Tuning a minibinder against a helix-turn-helix domain

The target, a helix-turn-helix conjugative transposon-like domain-containing protein: MKRRKYKYRELLPLAVSDAAQAGDTDAVEQVLRYYEGYINKLCTRTVYDESGCPHACLDEYMKSRLENKLIRAILGVN

The starting binder, 76 residues long: DEDEELLEKILTPIIINIFYLHKLVRKSPGNPKTYKRAVRIINKLEEIVDEPLDVEEIAEESEELFEEFIELLKQQ

Predicted structure:
Amino acid sequence: MKRRKYKYRELLPLAVSDAAQAGDTDAVEQVLRYYEGYINKLCTRTVYDESGCPHACLDEYMKSRLENKLIRAILGVN
Amino acid sequence: DEDEELLEKILTPIIINIFYLHKLVRKSPGNPKTYKRAVRIINKLEEIVDEPLDVEEIAEESEELFEEFIELLKQQ
């Protein structure tokens, strides 16, 4: 069942992508929710505890910053 | 500033390129071969991101796929 998320998810509709690029805030939110899985994966770090055991930890600060970078790129704002 | 470079140089290009690659796939391509290549690139990127790799390894492995994506754009 590896990679089932993409087998069972439709790609983001083009109309939603276009509306987000035009500044529609509901559409921007839809884009963020669609890409949340990718963003979470990219922002997850392996952290070792005092015993040397690895733990997957989501870096919430990096996630928020990456979301902002995506929004700015969609809107064409630096 | 290591976090800033990670964000600017690695994470941001990955998510932005995925967004535009998905848009390319959704536009009705005039060439079915282009559509199939774009879907193949998406699937490989998703495999790379899902693997237990650190982010720098993800960036290195994905760089060739992004070059392929750029070549695909030139063929439209």
């Amino acid at each position: 069942m590896k990679r089932r998320k993409y087998k069972y998810r439709e790609l983001l509709p083009l109309a939603v992508s276009d509306a987000a690029q035009a500044g529609d805030t509901d559409a921007v939110e839809q884009v963020l929710r669609y890409y949340e899985g990718y963003i979470n994966k990219l922002c997850t770090r392996t952290v070792y505890d005092e015993s040397g055991c690895p733990h997957a930890c989501l870096d919430e600060y990096m996630k928020s910053r990456l979301e902002n970078k995506l929004i700015r790129a969609i809107l064409g704002v630096n | 500033d290591e976090d800033e470079e990670l964000l600017e140089k690695i994470l941001t290009p990955i998510i932005i390129n995925i967004f535009y690659l998905h848009k390319l796939v959704r536009k009705s391509p005039g060439n079915p071969k282009t559509y199939k290549r774009a879907v193949r690139i998406i699937n490989k990127l998703e495999e790379i991101v899902d693997e237990p790799l650190d982010v720098e390894e993800i960036a290195e492995e994905s760089e060739e796929l992004f070059e392929e994506f750029i070549e695909l754009l030139k063929q439209q």

The site is mostly helical. Target V31, Y35, Y38, I39, L42, L66, L70 and I74 form a hydrophobic surface, with L11, L14, D18 and Q21 toward one end and M62, R65 and K69 toward the other. The binder lays its first helix along it, with some support from its second. All structures and binding effects here are computed, so however plausible, they remain unmeasured predictions.

Each step mutates the template, meaning the best binder up to that point, and is compared with it.

Step 1. F19Q replaces a binder ring that rests against target S17, Q21, V31, Y35 and I74. Claim: variant and template are predicted to bind about equally. True or false?

Result: False; predicted binding is far worse, and the template stays. No reliable bound arrangement emerges. Glutamine is smaller and polar, and probably cannot fill this largely hydrophobic pocket.

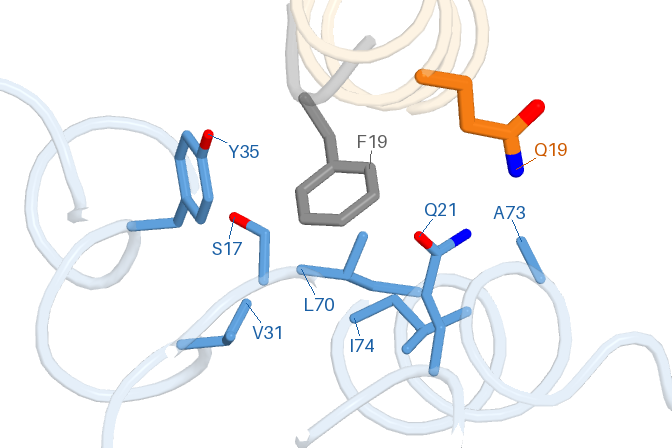
F19Q overlaid on the template's pose near target Q21, V31, Y35 and I74, with the old side chain gray, the new one orange and target residues blue. Each close-up shows one of several predicted models, with close polar atoms joined by dashes; the text counts only contacts that most of the models share.

Step 2. H22I and R26N come together. Binder H22 touches target L11, Y34, Y35 and Y38 and hydrogen-bonds to Y35, while binder R26 touches target L11 and hydrogen-bonds to the backbone of L11 and L12. How would you describe the predicted impact on binding?

Result: Strongly negative, most likely, so neither is kept. The binder's placement becomes uncertain. Isoleucine cannot make histidine's hydrogen bond and asparagine lacks arginine's reach, but their effects cannot be separated here.

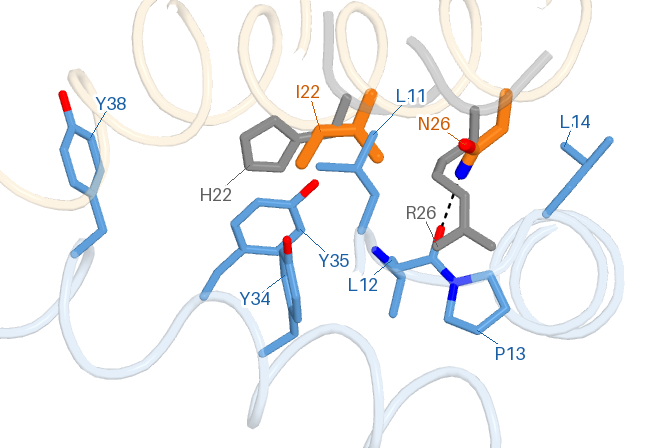
H22I and R26N beside target L11, L12, Y34, Y35 and Y38.

Step 3. Y20E removes a tyrosine that hydrogen-bonds to target Q21. In which direction, if any, does predicted binding move?

Result: Downward; it deteriorates, and the template stands. The glutamate finds no lasting partner, and binder K23 loses its salt bridge to target D18 and its hydrogen bond to Q21. Despite some new packing elsewhere, disturbing this polar cluster seems costly.

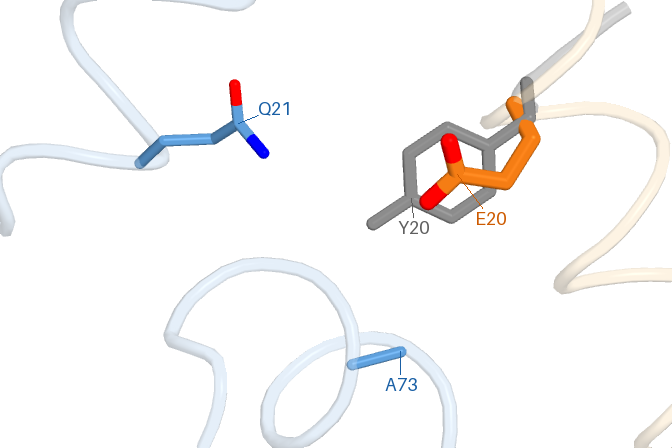
Y20E with target Q21 and A73.

Step 4. I15L is paired with R26Q. Binder I15 nestles among target Y35, Y38, I39, L66 and L70, and binder R26 bonds to the backbone of the target's L11–L12 loop. What happens to predicted binding?

Result: It likely goes up, and this variant becomes the template. The leucine keeps the same neighbors except Y38. The glutamine retains the hydrogen bond to target L12 and touches L14 as well as L11. A better hydrophobic fit or a snugger hold on the loop could explain the gain; neither mutation is tested alone.

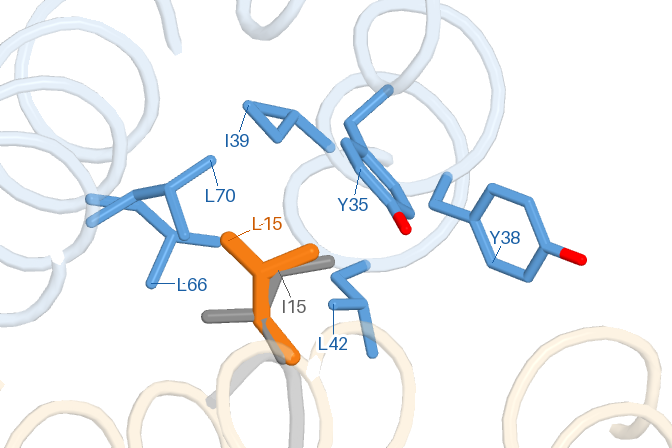
I15L among target Y35, Y38, I39, L42, L66 and L70.

Step 5. F19H changes the ring beside target V31, Y35 and I74, and N43Y changes a second-helix residue that only grazes target K5 and Y6. Claim: predicted binding stays about the same. True or false?

Result: False; it is far worse, and both are dropped. The complex cannot be modelled with confidence. Histidine's polar ring may suit the pocket poorly, echoing step 1, though N43Y could contribute.

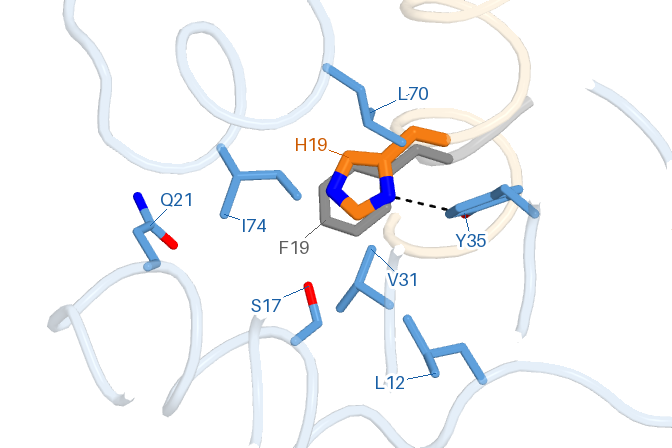
F19H with target S17, Q21, V31, Y35 and I74.

Step 6. F19Y adds a hydroxyl to that same ring, which also contacts target S17 and Q21. How would you describe its predicted impact?

Result: Negative, most likely, though milder than with glutamine; phenylalanine stays. The tyrosine touches target V31, Y35, L70 and I74 but leaves S17 and Q21. The links from binder Y20 to target Q21 and binder K23 to target D18 also vanish. Accommodating the hydroxyl probably shifts the ring and its neighbors.

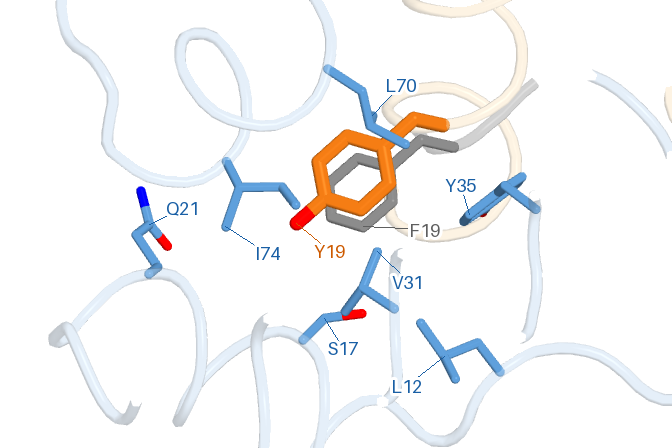
F19Y amid target S17, Q21, V31, Y35, L70 and I74.

Step 7. Q26N shortens a side chain that touches target L11 and L14 and hydrogen-bonds to the L12 backbone. Indicate the direction of any predicted change in binding.

Result: Downward; binding is expected to deteriorate, so glutamine remains. Asparagine makes the same contacts, which leaves the loss unexplained by them. Its weaker preference for helices is one possibility.

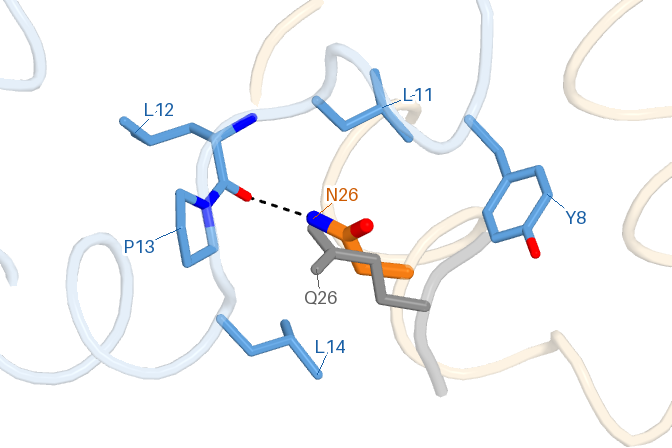
Q26N next to target L11, L12, P13 and L14.

Step 8. L7G and L15E replace two leucines. Binder L7 lies against target M62, R65, L66 and K69, and binder L15 against target Y35, I39, L66 and L70. What happens to predicted binding?

Result: It likely falls sharply, and the template is unchanged. No dependable binding mode is found. Glycine removes packing and loosens helices, while glutamate would bury a charge among nonpolar groups. Either could be enough.

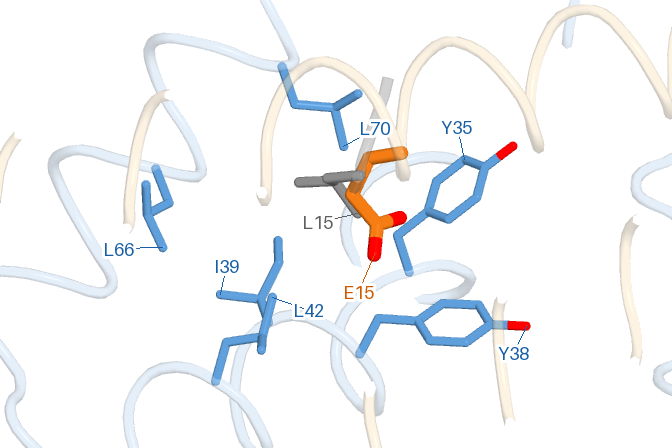
L15E facing target Y35, I39, L42, L66 and L70.

Step 9. I14Q, K27F and Y35I arrive together. Binder I14 touches target L42, binder K27 touches target L14, and the binder's own Y35 has no persistent target contact. Claim: variant and template are predicted to bind about equally. True or false?

Result: False; the variant is predicted to bind far worse and is set aside. Binder Q14 leaves target L42 and hydrogen-bonds to target Y38, while binder E46 loses its bond to that tyrosine. Binder F27 still touches target L14, and binder I35 stays off the interface. Competition for target Y38 is plausible, but so is a disturbed binder fold.

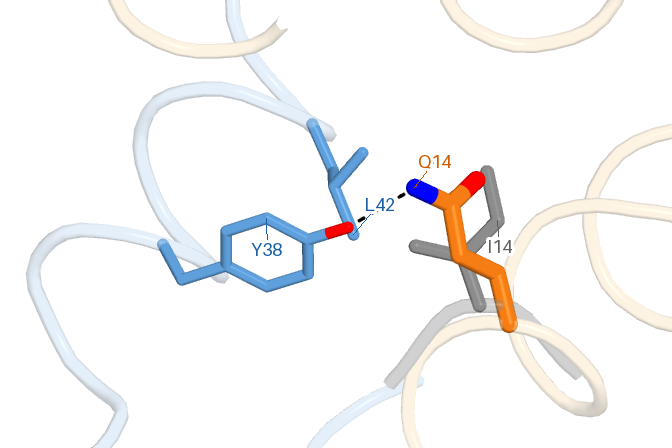
I14Q near target Y38 and L42.

Step 10. E46A trims a second-helix glutamate that leans on target Y38 and hydrogen-bonds to it. How would you describe the predicted impact?

Result: Strongly negative, most likely; glutamate is retained. The binder has no well-defined position on the target. Alanine can neither reach the tyrosine nor accept its hydrogen bond, suggesting that this contact anchors the second helix.

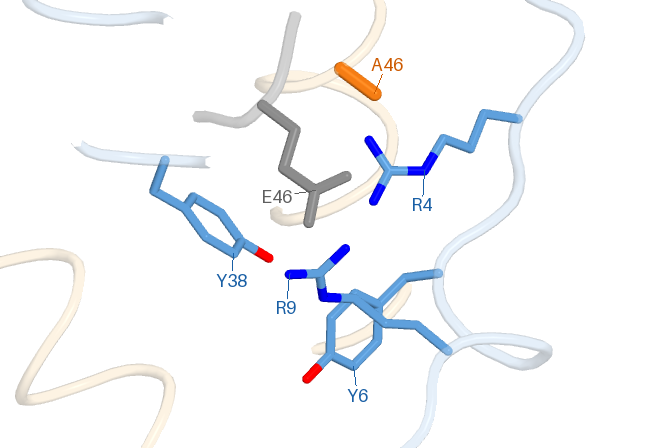
E46A overlaid on the template's pose, with target R4, Y6, R9 and Y38.

Step 11. D3I replaces an aspartate near the binder's N-terminus that forms a salt bridge with target R45 and touches M62. Which way, if at all, does predicted binding move?

Result: Downward; it deteriorates, and the template stays. Isoleucine still touches target M62, but the salt bridge goes, as does binder L11's contact with M62. Added hydrophobicity apparently fails to repay the lost charge pair.

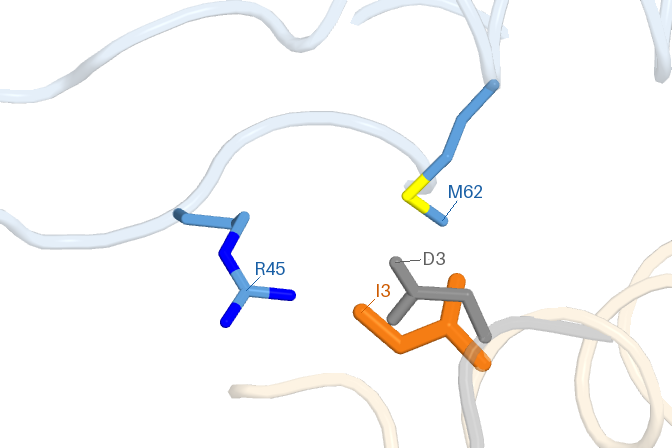
D3I beside target R45 and M62.

Step 12. D3A, E46V and E47I replace three acidic residues. Binder D3 pairs with target R45, binder E46 bonds to target Y38, and binder E47 has no regular partner on the target. What happens to predicted binding?

Result: It likely drops steeply, and none is kept. The modelled placement is unreliable. Losing E46 may be sufficient, given step 10, and removing negative charge near the target's basic N-terminus may add to the cost.

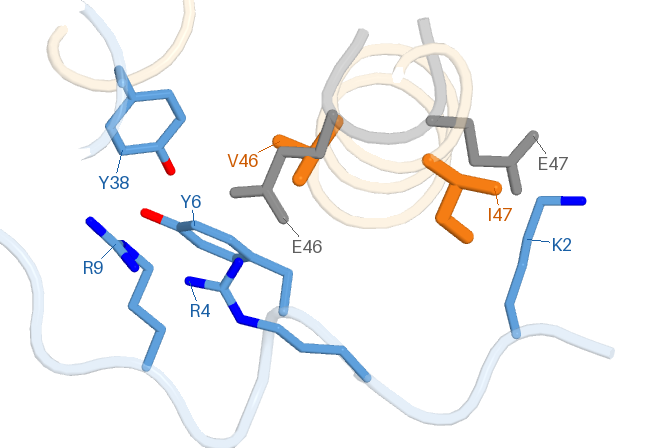
E46V and E47I overlaid on the template's pose near target R4, Y6, R9 and Y38.

Step 13. E8N changes a glutamate that forms a salt bridge with target K69, and F19N changes the ring against target V31, Y35 and I74. Claim: predicted binding is about equal to the template's. True or false?

Result: False; it is far worse, so the template holds. No convincing complex forms in the prediction. A small polar residue in the pocket fits the earlier losses at position 19, leaving the share due to E8N unknown.

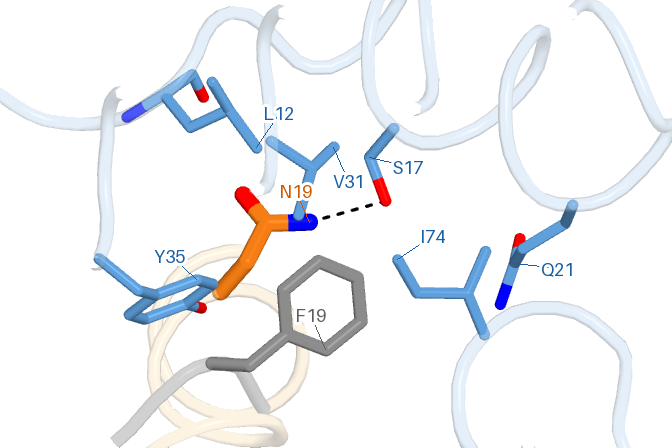
F19N with target S17, Q21, V31, Y35 and I74.

Step 14. T12K replaces a threonine lying against target K69. How would you describe its predicted impact?

Result: Negative, most likely, and it is not adopted. The lysine still touches target K69, placing like charges together. Binder D1 and E4 gain salt bridges to target R65 and K69 respectively, but binder L15 loses target Y35 and binder E46 loses its hydrogen bond to target Y38. Repulsion or extra bulk may nudge the binder out of position.

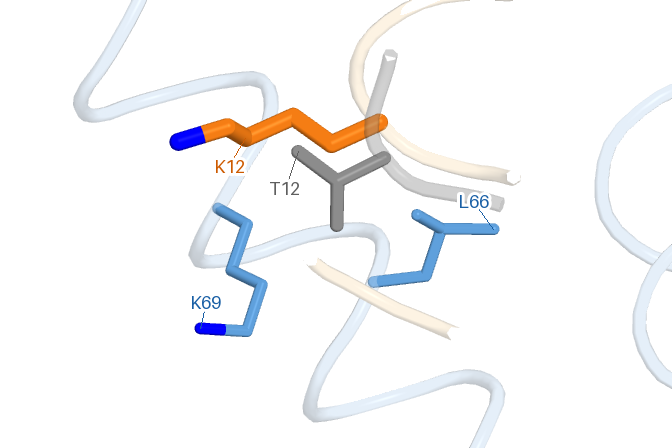
T12K next to target L66 and K69.

Step 15. T12A, I18L and N43D are combined. Binder T12 touches target K69, binder I18 touches target Y38, and binder N43 only brushes target K5 and Y6. Indicate the direction of any predicted change.

Result: Upward; binding is expected to improve, and all three enter the template. Binder A12 and L18 keep their predecessors' partners, and binder D43 meets target R4. Binder E4 gains a salt bridge to target K69, while binder L15 trades target Y35 and L70 for L42. Alanine and leucine favor helices, and aspartate complements a basic segment, but no single mutation can be credited.

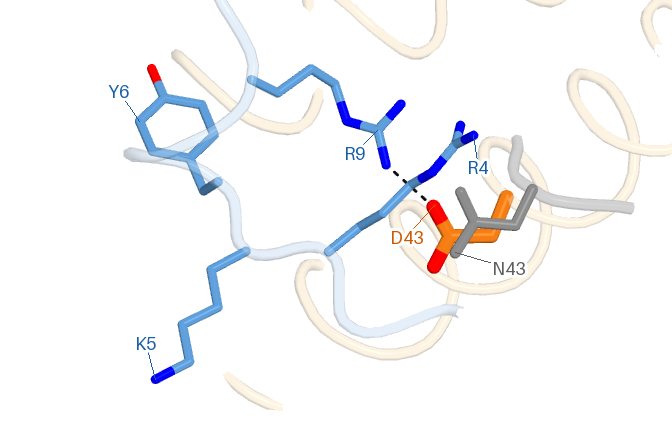
N43D near target R4, K5, Y6 and R9.

Step 16. E4Y replaces a glutamate that forms salt bridges with target R65 and K69. What happens to predicted binding?

Result: It likely goes up, and the variant becomes the template. The tyrosine hydrogen-bonds to target D59 and lies against D59, Y61, M62 and R65. Binder E8 now pairs with both R65 and K69, although binder L7 loses some packing. The ring probably helps by covering new surface while E8 takes over the charge pairing.

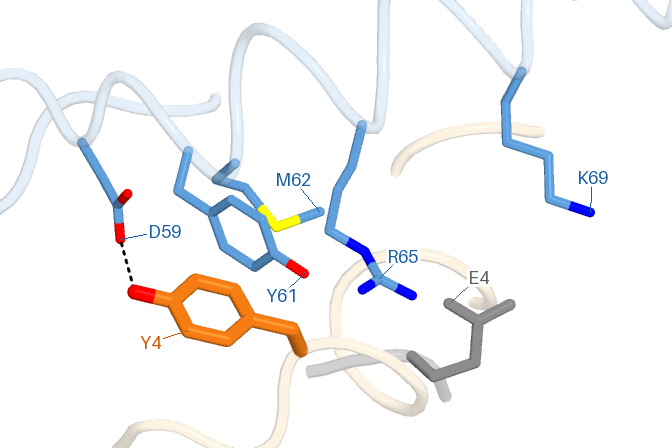
E4Y with target D59, Y61, M62, R65 and K69.

The best design overall carries E4Y, T12A, I15L, I18L, R26Q and N43D. It has a confidently modelled interface and is predicted to bind far better than the starting binder.

Its sequence: DEDYELLEKILAPILINLFYLHKLVQKSPGNPKTYKRAVRIIDKLEEIVDEPLDVEEIAEESEELFEEFIELLKQQ

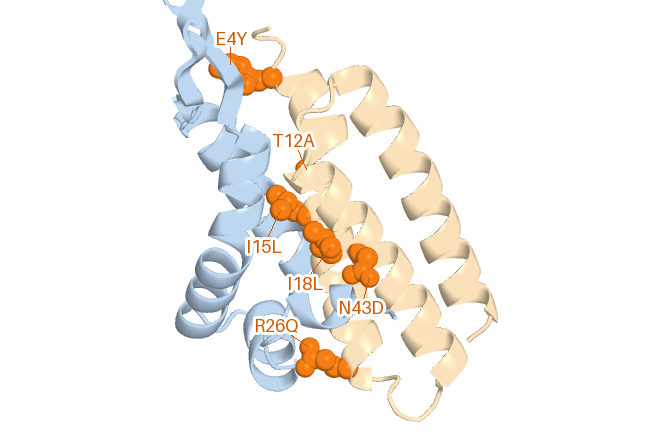
The final complex, with the target pale blue, the binder pale orange and side chains that differ from the start as orange spheres.

What does this target want? The predictions favor a helix with a hydrophobic center: phenylalanine at binder position 19 against target V31, Y35 and I74, and aliphatic side chains at binder 7, 11, 15 and 18 along target M62, L66, L42 and Y38. The second helix needs glutamate at 46 to hold target Y38.

At one end, the predictions favor binder Y20 and K23 engaging target Q21 and D18, binder H22 bonding to target Y35, and glutamine over asparagine at binder 26. At the other, they favor tyrosine at binder 4, with binder E8 meeting target R65 and K69 and a small neutral residue at binder 12. The evidence for positions 7, 8, 15, 18 and 22 comes only from contacts and combined mutations.

The predictions argue against polar groups at binder 19, even an added hydroxyl, and against charge at 15, lysine at 12, glutamate at 20, isoleucine at 3 and nonpolar replacements for E46.